# Reading the interface between a minibinder and a DUF2231 protein

The target is a bacterial DUF2231 domain-containing protein, or possibly one domain of it: MELKLYHLHPAAVHFPIALLTLGAAAAGLRLRKDSPVWLAKAESWLLWLGTFAAWTTLGLGLLAEKTAPHVAMAWEVLADHETLAWWTCAAFSVLSSLRVFVVKTGRDGVQGRWFQIALWATGLALLVATAMHGAELVYGFGMGVGAP

The starting binder has 93 residues: KIIISIIMLVILFIFAAFQKIFFVFFKRFLRIQAQQLKQEIKENPDLSKEEKKKIEEKVKELLEEIKEVDKEQKKQDKINIITFITQLIKAIK

Computed backbone of the complex, before any changes:
């Protein structure tokens, strides 16, 4: 086994998952009445840092793809994984931009929270889908190569 | 007014995202079925030549269905892009 640049992608993937999952939890807790004021800041910073980490992880994943073998079934999974990864980054970028806007304009009110929760749910669904296809690449790649 | 337009655009984005998730998972389901059938041939050496041929035909059918789902996915991607652009133009007016 060689320690190469493409090993950074699996290692880096934990950061966006952890940060964005915690951010989603903070966003969900803000739906409660009497939520602490610091939760809004926590949600925003977890989202912004998680989005940055997601883009970094995407970049490392694209770099790792250049060295991956291209088997027909693995190629399909890789293409779907990459597409879902782009959608994931886009979704959290949209949500991040919205959070900047509502924080700067003071419009982070109750009426807008459900719209933001919908975006959080969409982004988390995309994140899970991306992770599942990433896991399939590792599992299917090892099993597929061993069983021609 | 402008807020309503932004909401509509984000709703279209969310719809397209979930549609993408659906197509990807449906292809995943079909792929797993094809892999299971391929494994059955490998693990059952007692299968007759006719039985192996039937399983191979089913695997080919599943792989072709994956291609059809992929084609439909690309068609829906084009429809979603056109819809998004149309809604964006309406938002400008």
């Amino acid at each position: 086994m060689e320690l190469k640049l493409y090993h950074l992608h699996p290692a880096a993937v934990h950061f966006p998952i952890a940060l964005l999952t915690l951010g989603a939890a903070a966003a969900g807790l803000r739906l409660r009445k009497d939520s602490p004021v610091w939760l809004a800041k926590a949600e925003s910073w977890l989202l912004w840092l998680g989005t940055f980490a997601a883009w970094t992880t995407l970049g490392l994943g694209l770099l790792a793809e250049k060295t991956a073998p291209h088997v027909a079934m693995a190629w399909e999974v890789l293409a779907d994984h990459e597409t879902l990864a782009w959608w994931t980054c886009a979704a959290f970028s949209v949500l991040s931009s919205l959070r900047v806007f509502v924080v700067k304009t003071g419009r982070d009110g109750v009426q807008g929270r459900w719209f933001q929760i919908a975006l959080w749910a969409t982004g988390l669904a995309l994140l899970v889908a991306t992770a599942m296809h990433g896991a399939e690449l590792v599992y299917g790649f090892g099993m597929g190569v061993g069983a021609p | 007014k402008i807020i309503i337009s932004i909401i509509m655009l984000v709703i279209l984005f969310i719809f397209a995202a979930f549609q993408k998730i659906f197509f990807v998972f449906f292809k995943r389901f079909l792929r797993i079925q094809a892999q299971q059938l391929k494994q059955e041939i490998k693990e059952n050496p007692d299968l007759s030549k006719e039985e192996k041929k039937k399983i191979e035909e089913k695997v080919k059918e599943l792989l072709e269905e994956i291609k059809e789902v992929d084609k439909e996915q690309k068609k829906q991607d084009k429809i979603n892009i056109i819809t998004f652009i149309t809604q964006l133009i309406k938002a400008i007016k």

The site is helical. It includes a largely hydrophobic stretch, with target W87, F115, L119 and L126, and a more polar region around target E76, D80, H133 and E136. The binder meets it mainly through its first helix.

All structures and binding effects described here are computed, not measured. Each variant makes substitutions in the baseline, the best binder so far.

## A16→L/R31→Q

Binder A16 rests on target W87, while binder R31 touches target M73 and V77 and forms salt bridges with E76 and E136. Does substituting both make a better binder?

Prediction: No, a far poorer one. Neither new residue can be placed reliably. Glutamine lacks the charge for those salt bridges, and leucine may crowd W87, but their effects cannot be separated.

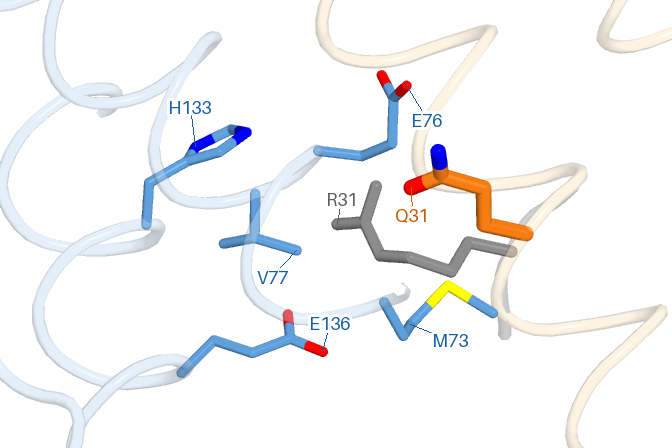
R31→Q near target M73, E76, V77, H133 and E136, with the old side chain gray, the new one orange and target residues blue. Here and below, any dashes link polar atoms that lie close in one sampled model; the text goes by what most predictions agree on, which may be fewer bonds.

## A17→N/K42→A

Binder A17 lies against target W87 and L126; binder K42 has no steady contact. Does this pair destabilize the association?

Prediction: Yes, greatly. No dependable pose emerges. A polar amide may suit this hydrophobic spot poorly, although K42→A could also contribute.

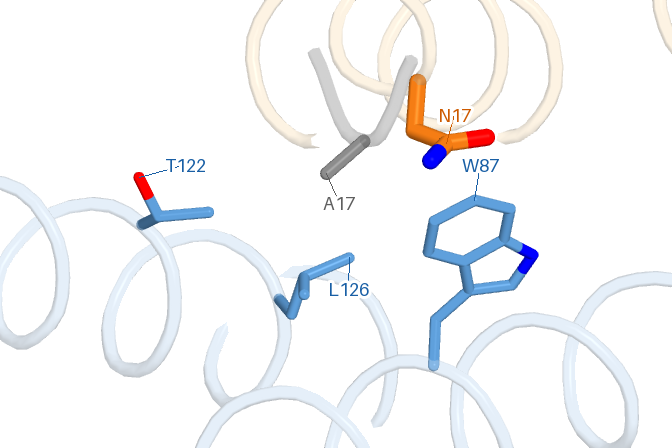
A17→N overlaid on the baseline pose, with target W87, T122 and L126.

## I7→E/R31→D

Binder I7 packs against target F115, and binder R31 pairs with target E76 and E136. What is the net effect of making both acidic?

Prediction: A large loss in binding. The binder's placement becomes uncertain. Glutamate is a poor partner for a phenyl ring, and aspartate could repel the target's acids; either or both may be responsible.

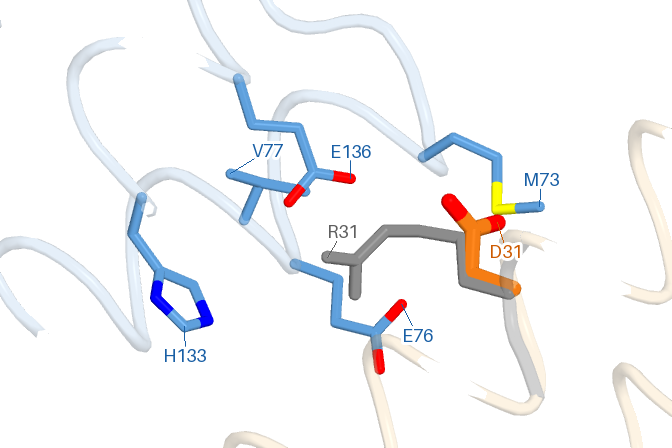
R31→D overlaid on the baseline pose, with target M73, E76, V77, H133 and E136.

## F25→L

Binder F25 covers target A129, M132 and H133. Does leucine weaken or strengthen the association?

Prediction: It weakens it. The model finds no convincing pose. Leucine is still hydrophobic, but its shorter, branched side chain may not span this patch.

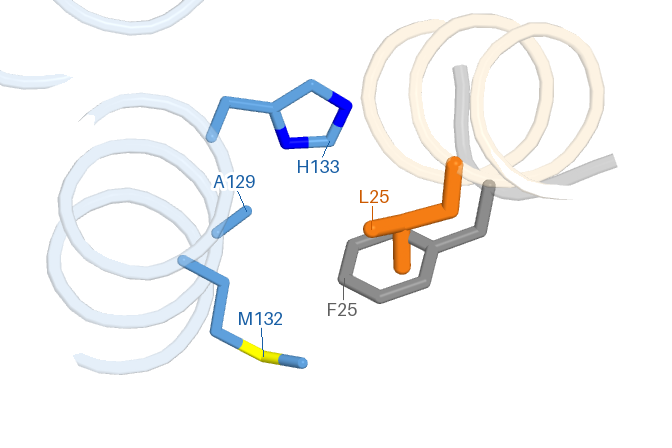
F25→L overlaid on the baseline pose, with target A129, M132 and H133.

## I21→Y/K42→E

Binder I21 sits on target A125 and L126, while binder K42 makes no lasting contact. Which binds more tightly, this variant or the baseline?

Prediction: The baseline, by a wide margin. The variant's contacts are unresolved. Tyrosine may be too bulky here, though the charge reversal at 42 remains another suspect.

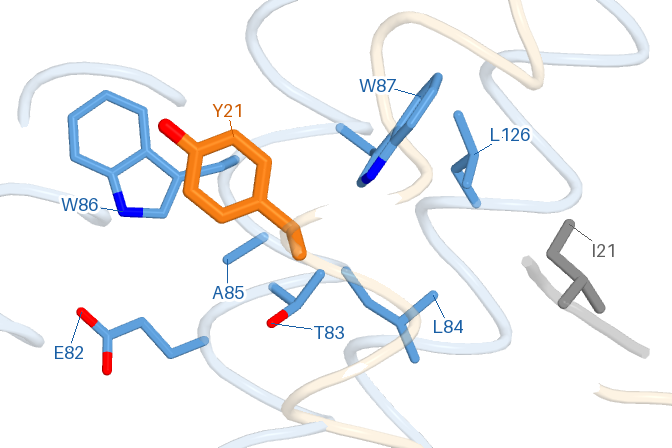
I21→Y overlaid on the baseline pose, with target E82, T83, L84, A85, W86, W87 and L126.

## V24→I

Binder V24 nestles among target D80, L84 and H133. For binding, is isoleucine an upgrade or a downgrade?

Prediction: A downgrade. No trustworthy pose results. Isoleucine adds just one carbon, which suggests there is little spare room.

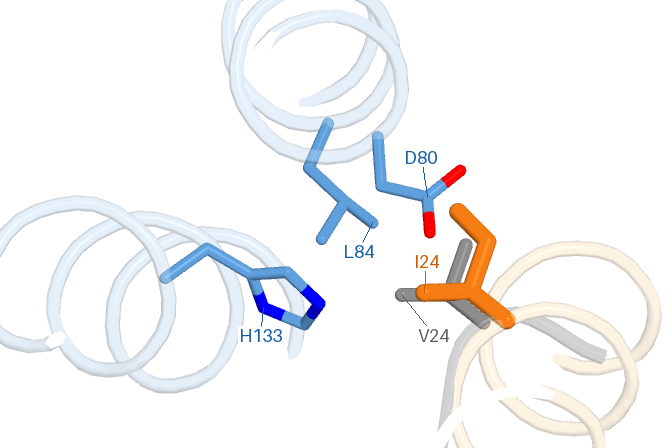
V24→I with target D80, L84 and H133.

## F13→A

Binder F13 packs against target W87, A90 and A91. Is the alanine version a better binder?

Prediction: No, it is much poorer. The binder has no well-defined position. A methyl group probably cannot replace the broad surface the ring lays over the tryptophan and two alanines.

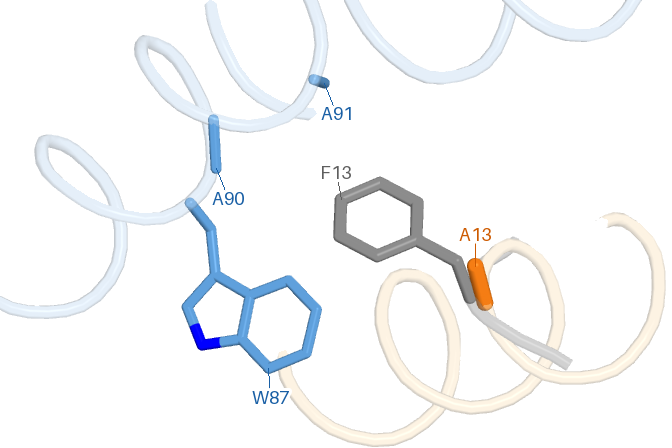
F13→A overlaid on the baseline pose, with target W87, A90 and A91.

## V10→I/Q35→L

Binder V10 contacts target F115 and L119, and binder Q35 grazes target M73. Do these substitutions make the complex less stable?

Prediction: Yes, stability falls. With the pose in doubt, the contacts offer no explanation, and neither substitution can be singled out.

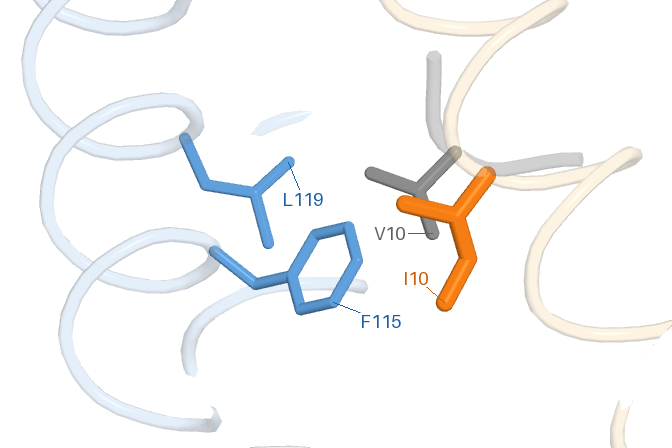
V10→I with target F115 and L119.

## D70→R

Binder D70, on the second helix, has no steady target contact. What does arginine do to binding overall?

Prediction: It brings a net gain. R70 forms a salt bridge with target E76, while binder V10 loses target L119 and binder L63 loses target M73. Exchanging a negative charge for a positive one near an acidic patch probably outweighs those losses. This variant becomes the baseline.

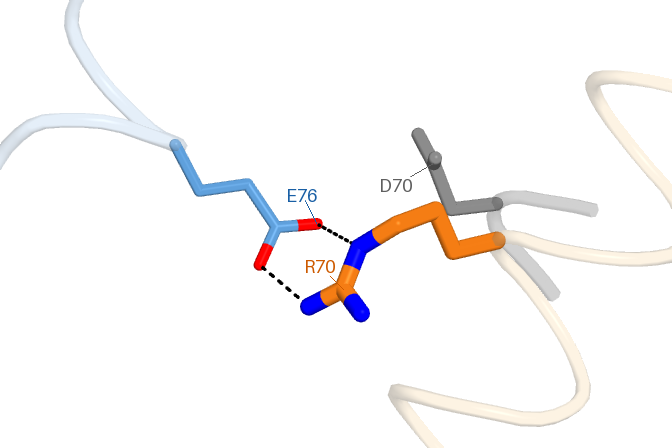
D70→R with target E76.

## Q35→M

In the new baseline, binder Q35 only brushes target F141. Does methionine strengthen or weaken the association?

Prediction: It weakens it sharply. M35 holds no steady contact. Binder A17 loses target L126, and binder R31 exchanges packing on target V77 for a salt bridge with E76. Binder V10 and I14 gain target L119 and A118, respectively. These mixed changes do not explain so large a drop.

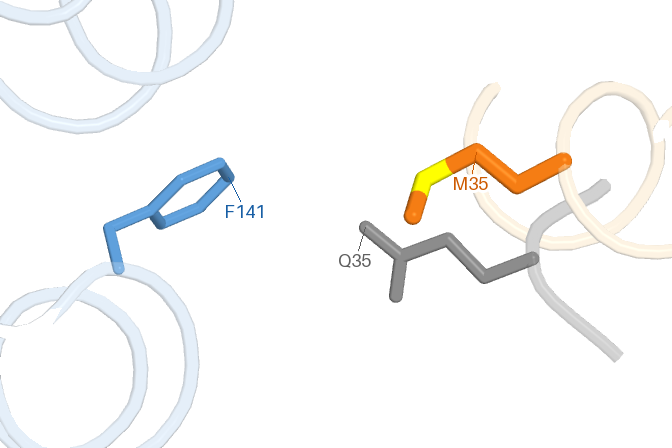
Q35→M with target F141.

## F18→W/K27→A

Binder F18 lies on target T122 and A125, and binder K27 forms salt bridges with target E76 and D80. Does the variant or the baseline bind more tightly?

Prediction: The baseline does. W18 keeps the packing and adds a hydrogen bond to T122, but A27 has no lasting contact. The pose shifts, gaining contacts with target F101, F115 and L119 while losing some with A125, L126 and H133. The missing salt bridges are a plausible cause, though K27→A is not tested alone.

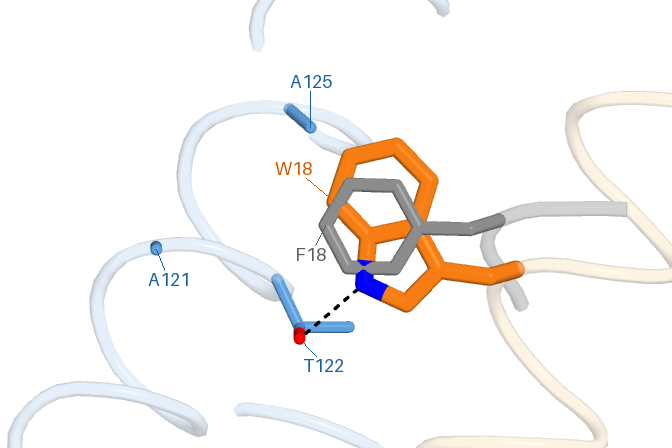
F18→W with target A121, T122 and A125.

## Q35→M/E40→Q

Binder Q35 skims target F141, and binder E40 has no regular partner on the target. Is this pair an upgrade or a downgrade?

Prediction: Neither; binding is about the same, so the baseline stays. M35 now packs against F141, while Q40 remains unengaged. E40→Q appears to offset the loss seen with Q35→M alone, but the contacts do not show how.

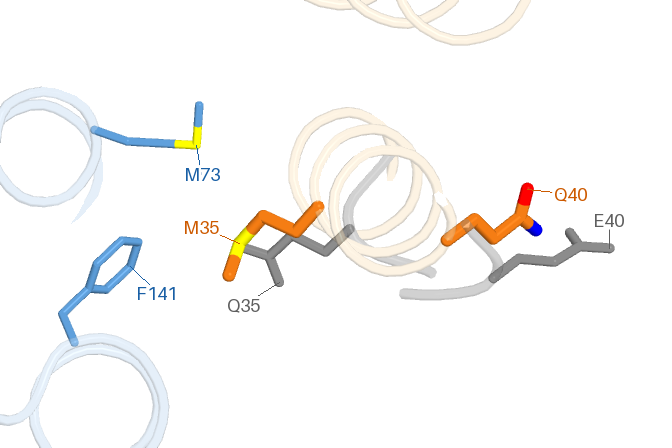
Q35→M/E40→Q with target M73 and F141.

## V10→L

Binder V10 currently touches target F115. Does leucine make a better binder?

Prediction: No, the two are on par. L10 packs against target L119 instead, apparently trading one hydrophobic contact for a comparable one. The baseline keeps valine.

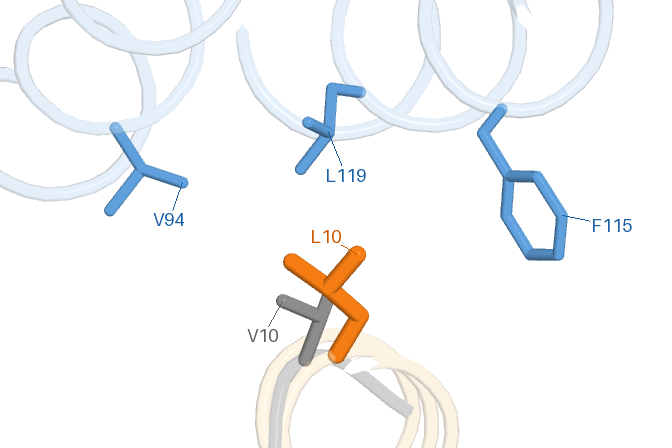
V10→L with target V94, F115 and L119.

## F18→W/F22→A

Binder F18 rests on target T122 and A125; binder F22 has no steady contact. Does this combination destabilize the association?

Prediction: No, it becomes more stable. W18 again keeps the packing and hydrogen-bonds to T122, although binder A17 loses target L126. A22 stays unengaged. Tryptophan's ring NH suits a threonine hydroxyl, and this time K27 is retained. F22→A may also help, so the credit belongs to the pair, and both are carried forward.

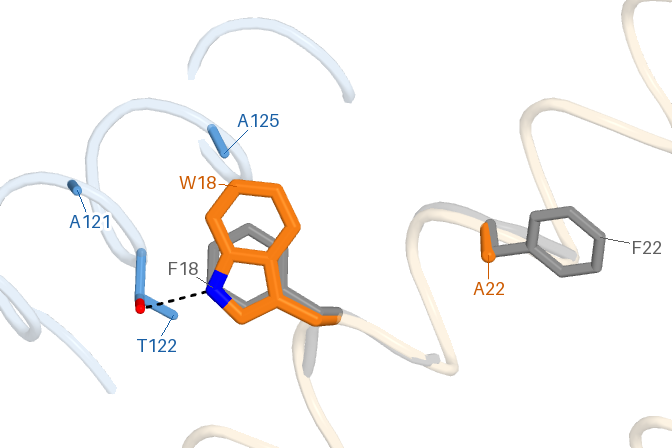
F18→W/F22→A with target A121, T122 and A125.

## V10→I/F25→M

In this baseline, binder V10 contacts target F115 and L119, and binder F25 contacts target A129 and M132. What is the net effect of substituting both?

Prediction: A gain in binding. I10 packs against L119, M25 keeps both partners, and binder R28 adds packing on target M132 and H133. Long, flexible methionine may fit where branched leucine does not. Neither substitution is isolated, however, and V10→I also appears in an earlier, weaker variant. Both join the baseline.

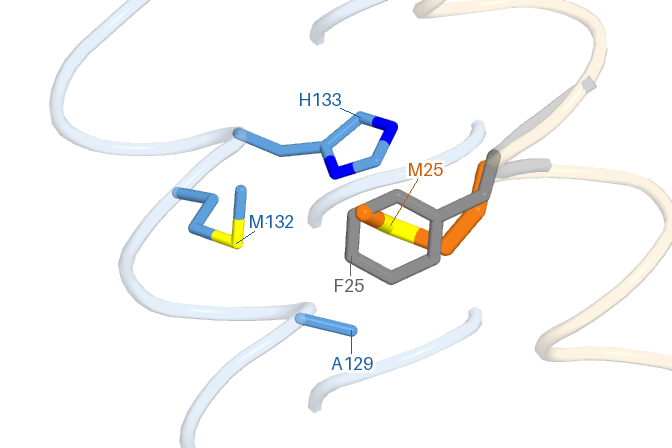
F25→M with target A129, M132 and H133.

## The best design

The best design combines V10→I, F18→W, F22→A, F25→M and D70→R. It has a confidently modelled interface and is predicted to bind far better than the starting design.

Its sequence is: KIIISIIMLIILFIFAAWQKIAFVMFKRFLRIQAQQLKQEIKENPDLSKEEKKKIEEKVKELLEEIKEVRKEQKKQDKINIITFITQLIKAIK

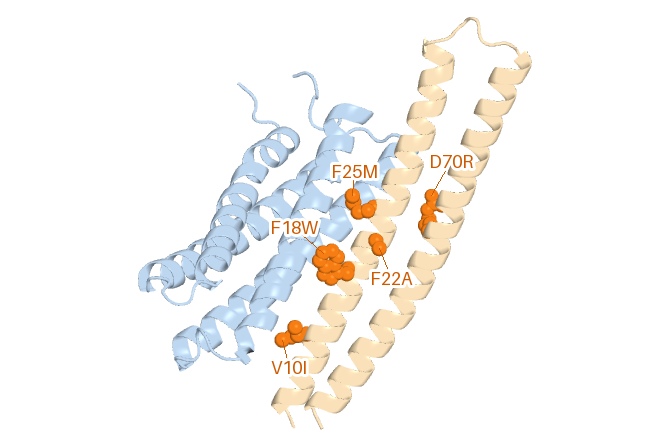
The final complex, with the target pale blue, the binder pale orange and side chains that differ from the start as orange spheres.

## What this target wants

The predictions favor a helix that is hydrophobic along much of its contact face and then positively charged. Binder I7, I10, I11 and I14 cover target F115 and L119, and position 10 accepts valine, leucine or isoleucine in suitable backgrounds. Target W87 is met by aromatic binder F13, with small A16 and A17 nearby.

Further along, the favored binder has W18 hydrogen-bonding to target T122, I21 on target A125 and L126, compact valine at 24, and methionine or phenylalanine at 25 against target A129 and M132. Binder K27, R28, R31 and R70 supply positive charge for target E76, D80 and E136.

On single substitutions, the predictions argue against alanine at binder position 13, isoleucine at 24, leucine at 25 and methionine at 35 without E40→Q. More tentatively, because the evidence comes from pairs, they disfavor polar residues at 7 and 17, extra bulk at 16 and 21, and losing the positive charge at 27 or 31.